Student: The target is a bacterial heavy metal sensor histidine kinase, with this sequence: MKTLLIEWQRLLDENKKTCPRCSSTEQEVEKAAASLARELKPFEIHVKLVKRAIKSETFRKDALQSNKIVIAGKTLEEWLGAETGQSACCEVCGDVECRTVEYAYQSHETIPSDLIVKAGLFAAAQVFSMKLPQVQRESPIKILTKKC

The starting design is a 93-residue minibinder: GELEEFLENMKVSDGMSREELAEKLRRLLRFVEEEVDKLELTEADRERIERVARRIRRFLQKPVEEVSEEEFRYMRDLLRRFLRFMRRVARRQ

Structure prediction before any mutation:
């Protein structure tokens, strides 16, 4: 059975609290995993989402370990040709700055599901030696929805 | 020190031209190349500085007249975020 593994990790303190960008990203990564499962089902690829917590000590040593997405062993940023950045965070994170995904001249604090889906499709195509015709640099959905 | 003086002379405004942004980014790269080894930096700080410097070098490879409004706004924001970070580094020295 072919399985696309999506791993997402974020800071959870001793009170199980995380910052707003991580709470928002949790919803986005769940949405993306569901979308990928639907899109990859015709190819008999199962999608597995694993959520991990990191502790405050790990976060203080390297804030970029929080809100990090790994798909099939490579980071989201590696799949997209994106960069990892940082921006001011919330009180849960103290005075350190938290991970952003820098892509297409935008800085994403909450990682949008459409970027996760795009990276997942690139990963599936590469790992399982497939052609996925819906993976394009341009979004044809914007063109199609404009007709209405 | 040198970092504090550098930062006092680096202001970013919404009215900044593309040419002004490029000049500030060049000054930032020169400061990083010449002065960063004199700073007390964590490994994470060094990695962040390297990532930002690499992005700035790529931006500066093309003429400012070829820079889109979207890329200009992004690089201005990048400079703002980086200067905020460097001010925190200065306070830790």
């Amino acid at each position: 059975m072919k399985t696309l593994l999506i791993e997402w990790q974020r800071l959870l303190d001793e009170n199980k609290k995380t910052c707003p960008r991580c709470s928002s990203t949790e919803q986005e990564v769940e949405k993306a995993a569901a979308s990928l499962a639907r899109e990859l089902k015709p190819f008999e690829i199962h999608v597995k989402l694993v959520k991990r917590a990191i502790k405050s000590e790990t976060f203080r040593k390297d804030a970029l370990q929080s809100n990090k997405i790994v798909i099939a062993g490579k980071t989201l940023e590696e799949w997209l040709g994106a960069e990892t950045g940082q921006s001011a965070c919330c009180e849960v994170c103290g005075d350190v700055e938290c991970r952003t995904v820098e892509y297409a001249y935008q800085s994403h604090e909450t990682i949008p599901s459409d970027l996760i889906v795009k990276a997942g499709l690139f990963a599936a195509a590469q790992v399982f030696s497939m052609k996925l015709p819906q993976v394009q640099r341009e979004s044809p959905i914007k063109i199609l929805t404009k007709k209405c | 020190g040198e970092l504090e003086e550098f930062l006092e002379n680096m202001k970013v405004s919404d009215g900044m031209s593309r040419e002004e942004l490029a000049e500030k980014l060049r000054r930032l790269l020169r400061f990083v190349e010449e002065e960063v080894d004199k700073l007390e930096l964590t490994e994470a700080d060094r990695e962040r500085i390297e990532r930002v410097a690499r992005r700035i070098r790529r931006f500066l490879q093309k003429p400012v007249e070829e820079v889109s409004e979207e890329e200009f706004r992004y690089m201005r924001d990048l400079l703002r975020r980086f200067l905020r970070f460097m001010r925190r580094v200065a306070r830790r020295q």

Where do they meet?

Tutor: Binder helices 3 and 4 lie across target strands carrying Glu83, Gln86 and Glu102, and loops carrying Asp95, Glu97 and Tyr105. The structures, and every verdict on binding, are computed rather than measured.

Student: With the starting design as baseline, is R48S/Y74K a predicted upgrade or downgrade?

Tutor: A large downgrade, with no reliable pose. Serine is probably too short to replace Arg48's salt bridge to target Glu97, and lysine lacks the ring Tyr74 lays against target Glu102, Tyr105 and Gln106.

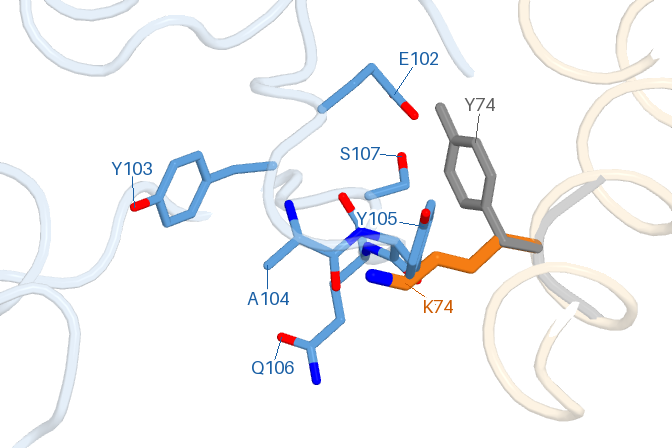
Y74K overlaid on the baseline pose near target Glu102 and Tyr105, with the old side chain gray, the new orange and target residues blue. Dashes in these pictures mark polar contacts in a single prediction; a bond that most other predictions lack is treated as absent in the text.

Student: Would R51Q/R81Y be preferred over the baseline?

Tutor: No, it is predicted to bind far worse, without settling into place. In the baseline, Arg51 hydrogen-bonds to target Thr84's backbone and Gln86, while Arg81 bonds to Gln86's backbone and pairs with Glu102. Both replacements give up positive charge.

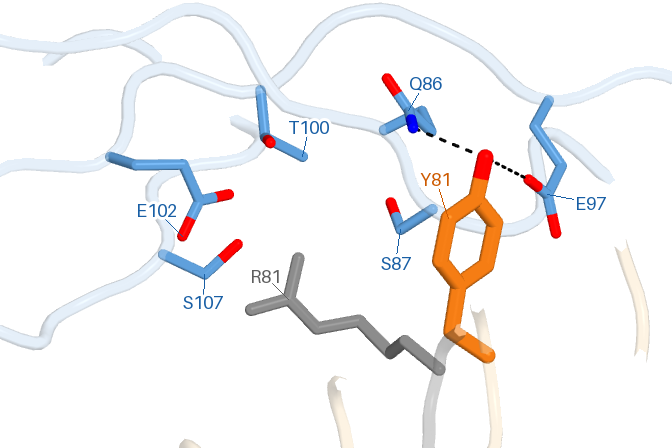
R81Y beside target Gln86 and Glu102.

Student: Tell me whether R54E/R81W gains or loses affinity.

Tutor: It loses much predicted affinity, and its placement is uncertain. Arg54 has no steady contact, but glutamate there may be unwelcome near an acidic surface, and tryptophan cannot reproduce Arg81's salt bridge.

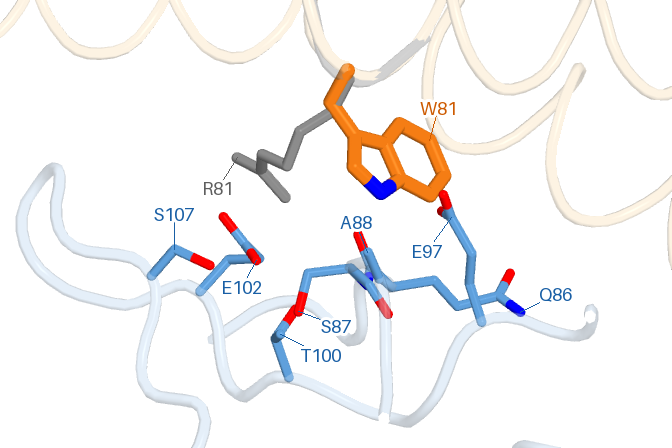
R81W overlaid on the baseline pose near target Gln86 and Glu102.

Student: With E71L/R81Y, is binding gained or reduced?

Tutor: Sharply reduced in the model, with no dependable pose. Besides losing Arg81, this mutant has a leucine that cannot make Glu71's hydrogen bond to target Tyr105.

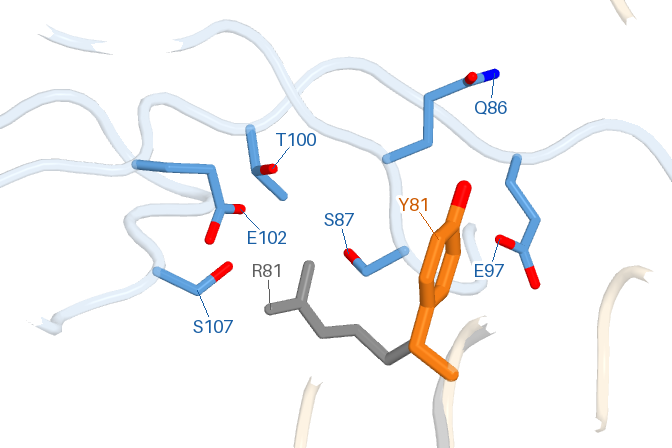
R81Y overlaid on the baseline pose near target Gln86 and Glu102.

Student: Is R48K/E70L an upgrade or a downgrade?

Tutor: A predicted downgrade. Lys48 still touches target Gln86 and pairs with Glu97, and Leu70 rests on Tyr105 as glutamate does. However, binder Arg81 loses its backbone hydrogen bond to Gln86, which may account for the drop.

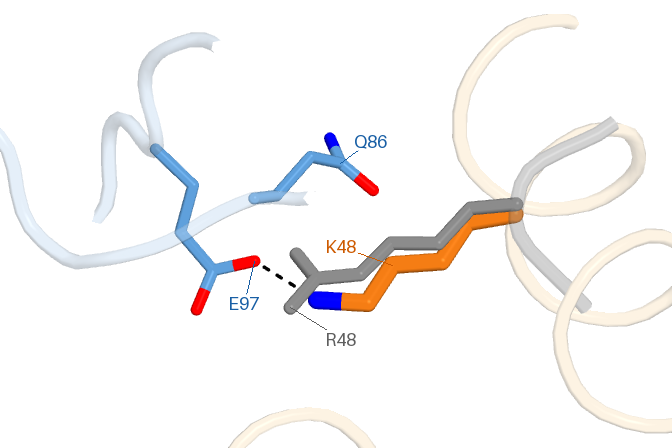
R48K beside target Gln86 and Glu97.

Student: Would E71W/R81H be preferred?

Tutor: No, the baseline is expected to bind far better. Trp71 touches target Tyr105 without the hydrogen bond, and the shorter His81 holds no steady contact. Binder Tyr74 also comes off target Gln106.

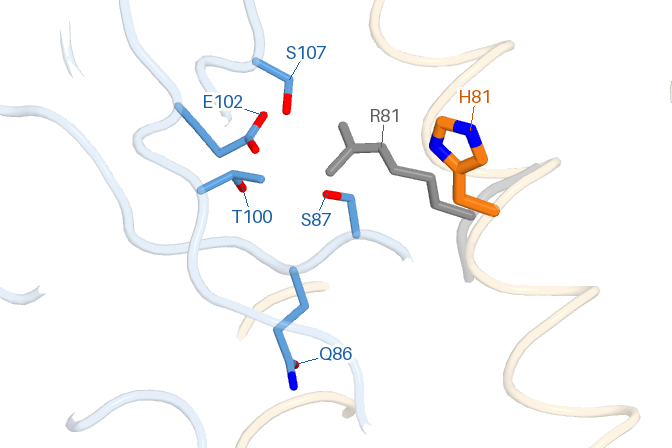
R81H beside target Gln86 and Glu102.

Student: Does R55F/E71D gain or lose affinity?

Tutor: It loses heavily in the prediction, leaving no trustworthy pose. Arg55 lies against target Glu83, where a rigid ring may fit poorly, and Asp71 may fall short of target Tyr105.

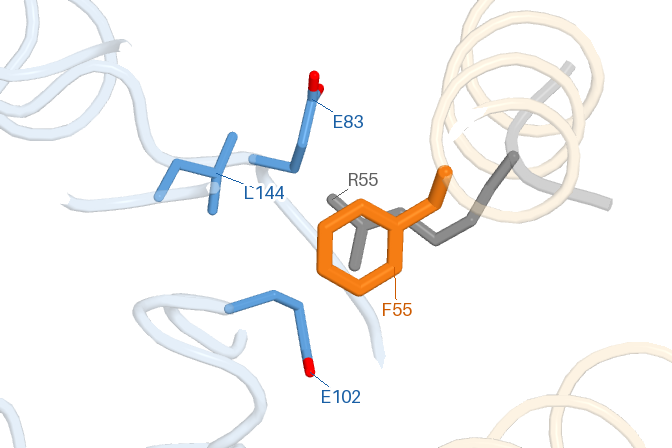
R55F near target Glu83 and Glu102.

Student: With R48K/R55K, is binding gained or reduced?

Tutor: Greatly reduced, by the prediction. Lys48 keeps arginine's contacts, and Lys55 even forms a salt bridge to target Glu83, so the contacts don't explain the loss.

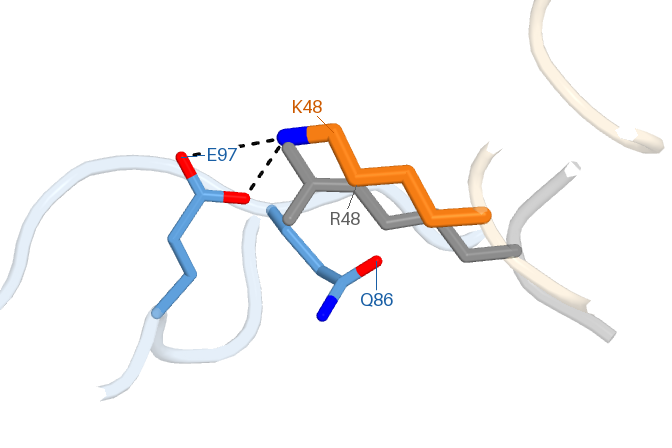
R48K next to target Gln86 and Glu97.

Student: Is A44V/E70D/R81A an upgrade or a downgrade?

Tutor: A large predicted downgrade, and the binder shifts. Val44 only grazes target Lys61, Asp70 hardly reaches Tyr105, and Ala81 loses arginine's hold on Gln86 and Glu102, plausibly an anchor for the pose.

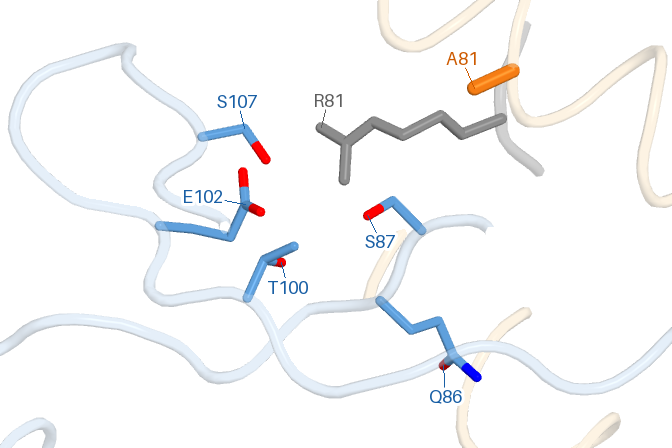
R81A near target Gln86 and Glu102.

Student: Would R58L/E71D be preferred?

Tutor: No, it is modelled as far weaker, with no clear docking position. Leucine cannot form Arg58's salt bridge to target Glu83, and position 71 is shortened again. Either could be responsible.

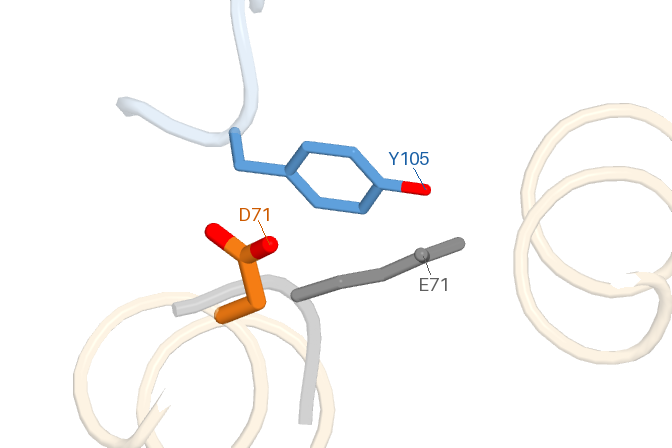
E71D beside target Tyr105.

Student: Tell me whether K62R/Y74H gains or loses affinity.

Tutor: It loses a great deal of predicted affinity, and the pose is unresolved. Loop residue Lys62 only brushes target Tyr105, so I suspect His74, which may be too small to match tyrosine's packing and hydrogen bond to target Glu102.

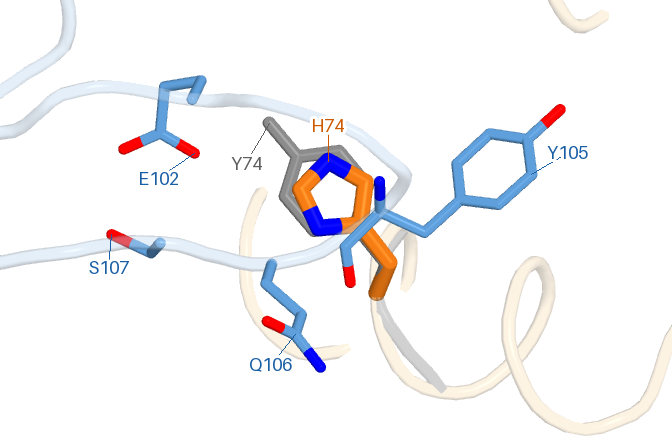
Y74H overlaid on the baseline pose near target Glu102, Tyr105 and Gln106.

Student: With R81F/R88N, is binding gained or reduced?

Tutor: Predicted binding falls steeply, and no convincing pose emerges. Along with Arg81 goes Arg88, which bonds to target Asp95's backbone and pairs with Glu97. Neither neutral replacement can form a salt bridge.

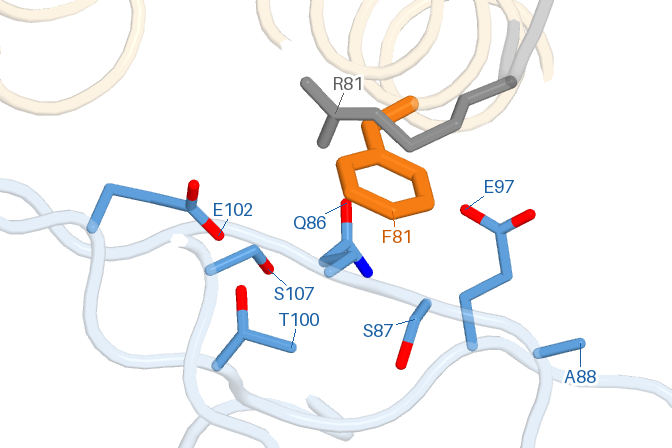
R81F near target Gln86 and Glu102.

Student: Is A44Q/F59L an upgrade or a downgrade?

Tutor: A predicted upgrade, and it becomes the baseline. Neither original residue has a steady contact. Now Gln44 hydrogen-bonds to target Lys61's backbone and touches Asp62, while Leu59 packs against Tyr105, so helix 3 grips at both ends. Binder Arg55 also reaches target Glu102 and takes over Arg51's bond to Thr84.

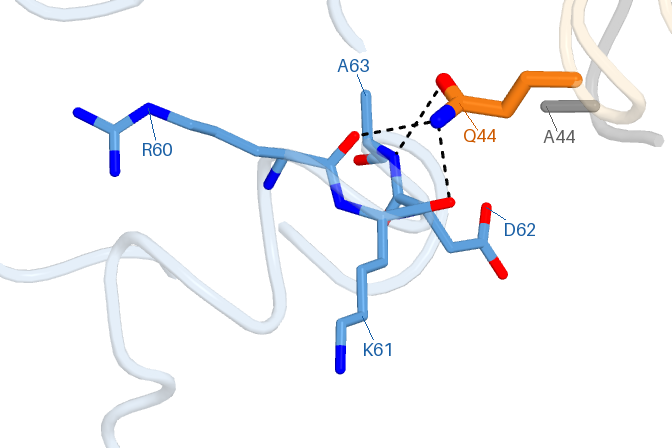
A44Q beside target Lys61 and Asp62.

Student: Would Q44H/E70A/E71L be preferred over this baseline?

Tutor: No, the baseline is predicted to bind better. His44 keeps the backbone bond, but Ala70 leaves target Tyr105 and Leu71 cannot hydrogen-bond to it. Binder Phe85 gains contact with target Glu97 while Arg55 loses Glu102. The looser hold on Tyr105 is a plausible cause.

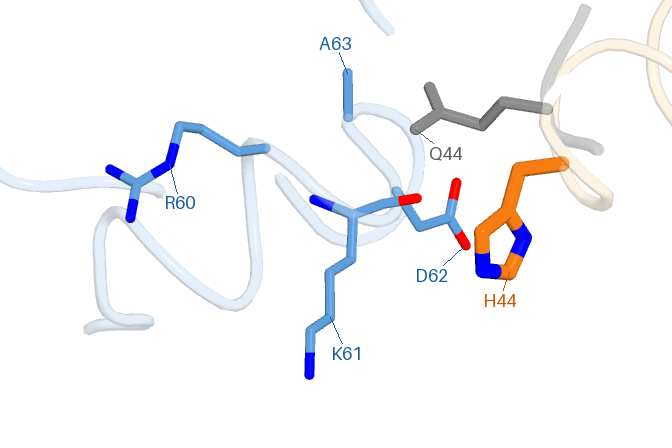
Q44H beside target Lys61 and Asp62.

Student: Does R55D/F85N gain or lose affinity?

Tutor: It loses substantially in the model, with no secure pose. Aspartate replaces an arginine touching target Glu83 and Glu102, inviting repulsion. Phe85 only skims target Glu97, though losing it might disturb the binder's own packing.

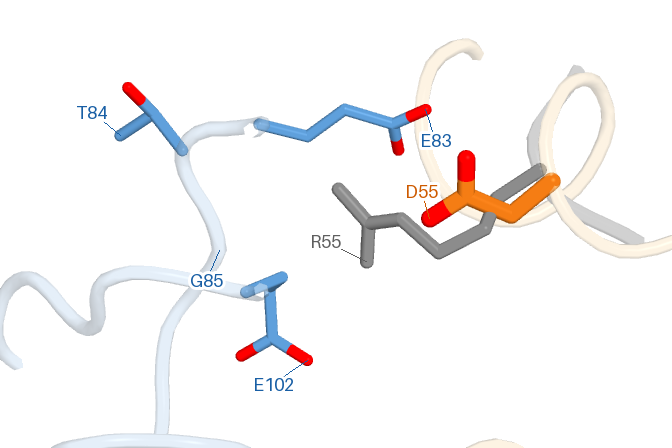
R55D overlaid on the baseline pose near target Glu83 and Glu102.

Student: With L28I/E47R/F72H, is binding gained or reduced?

Tutor: Gained, in the prediction, so all three carry forward. These positions, on helices 2, 3 and 4, have no steady target contact before or after, leaving the gain unexplained. Arg47 might help by making the binder more positive.

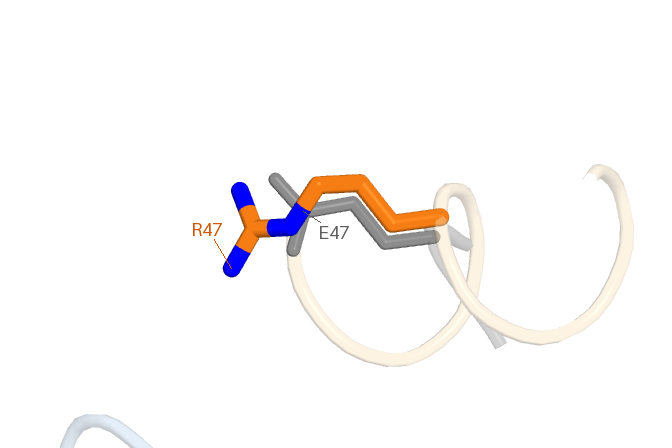
E47R, with no target residue close enough to be drawn.

Student: Is E70M/R81Q an upgrade or a downgrade?

Tutor: A large predicted downgrade. Met70 stays against target Tyr105. Gln81 keeps the backbone bond to target Gln86 but loses Ser87 and the Glu102 salt bridge, suggesting that the hydrogen bond alone is insufficient. Binder Gln44 also loses a bond the baseline makes to target Ala63's backbone.

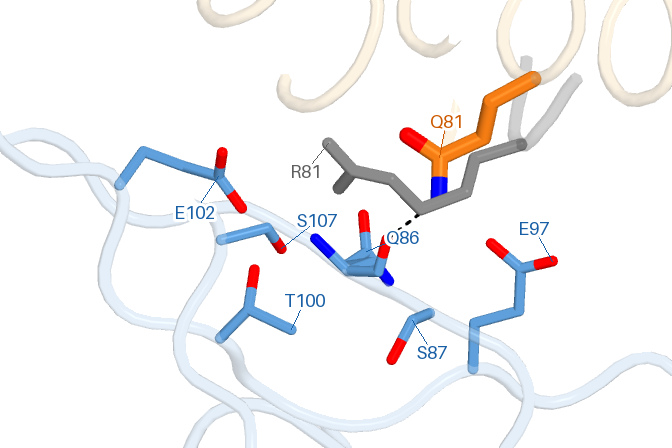
R81Q beside target Gln86, Ser87 and Glu102.

Student: Would R55M/E70Q be preferred?

Tutor: Yes, it is predicted to bind better and becomes the baseline. Met55 gives up arginine's salt bridge and backbone bond but still lies against target Glu83 and Glu102. Its neighbours seem to compensate: binder Arg54 pairs with Glu83, and Arg51 regains Thr84's backbone. Gln70 only brushes target Ala104, Tyr105 and Gln106, and Gln44 loses its bond to Ala63. Neither mutation can be credited alone.

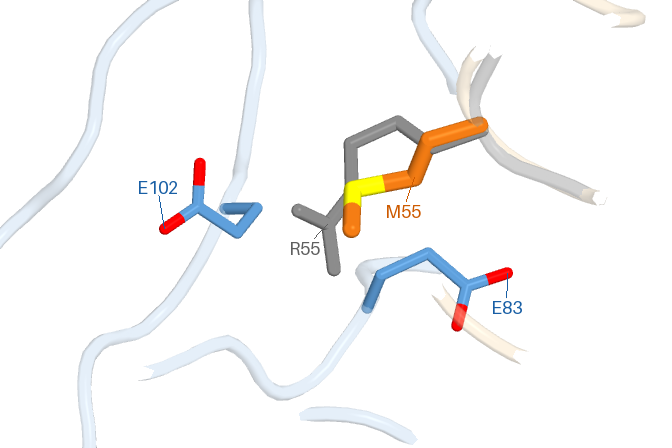
R55M near target Glu83 and Glu102, with the old binder laid onto the new pose.

Student: Which design is best overall?

Tutor: That one, combining L28I/A44Q/E47R/R55M/F59L/E70Q/F72H. It is predicted to bind far better than the start, with a confidently modelled interface: GELEEFLENMKVSDGMSREELAEKLRRILRFVEEEVDKLELTEQDRRRIERVARMIRRLLQKPVEEVSEQEHRYMRDLLRRFLRFMRRVARRQ

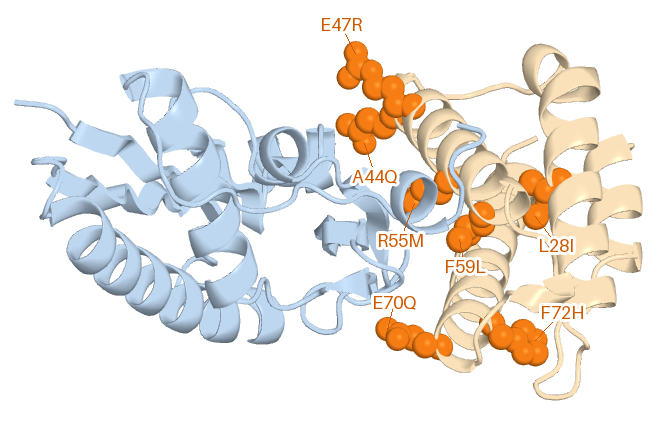
The final complex, with the target pale blue, the binder pale orange and side chains that differ from the start as orange spheres.

Student: So what does this target want from a binder?

Tutor: The predictions favor long, positive side chains facing its acidic residues: binder Arg48 and Arg88 at target Glu97, Arg54 and Arg58 at Glu83, and Arg81 at Glu102. Every mutant replacing Arg81 fares far worse, though always with other mutations present.

They also favor hydrogen bonds to the target's backbone from Gln44, Arg51 and Arg81, and enclosing target Tyr105 with binder Leu59, Glu71 and Tyr74. At binder position 55, flexible, neutral methionine serves when nearby arginines cover Glu83.

As far as combined mutations can show, the predictions argue against aromatic or short residues at 81, lysine in place of Arg48, aspartate, phenylalanine or lysine at 55, replacing Tyr74, and giving up Glu71's hydrogen bond.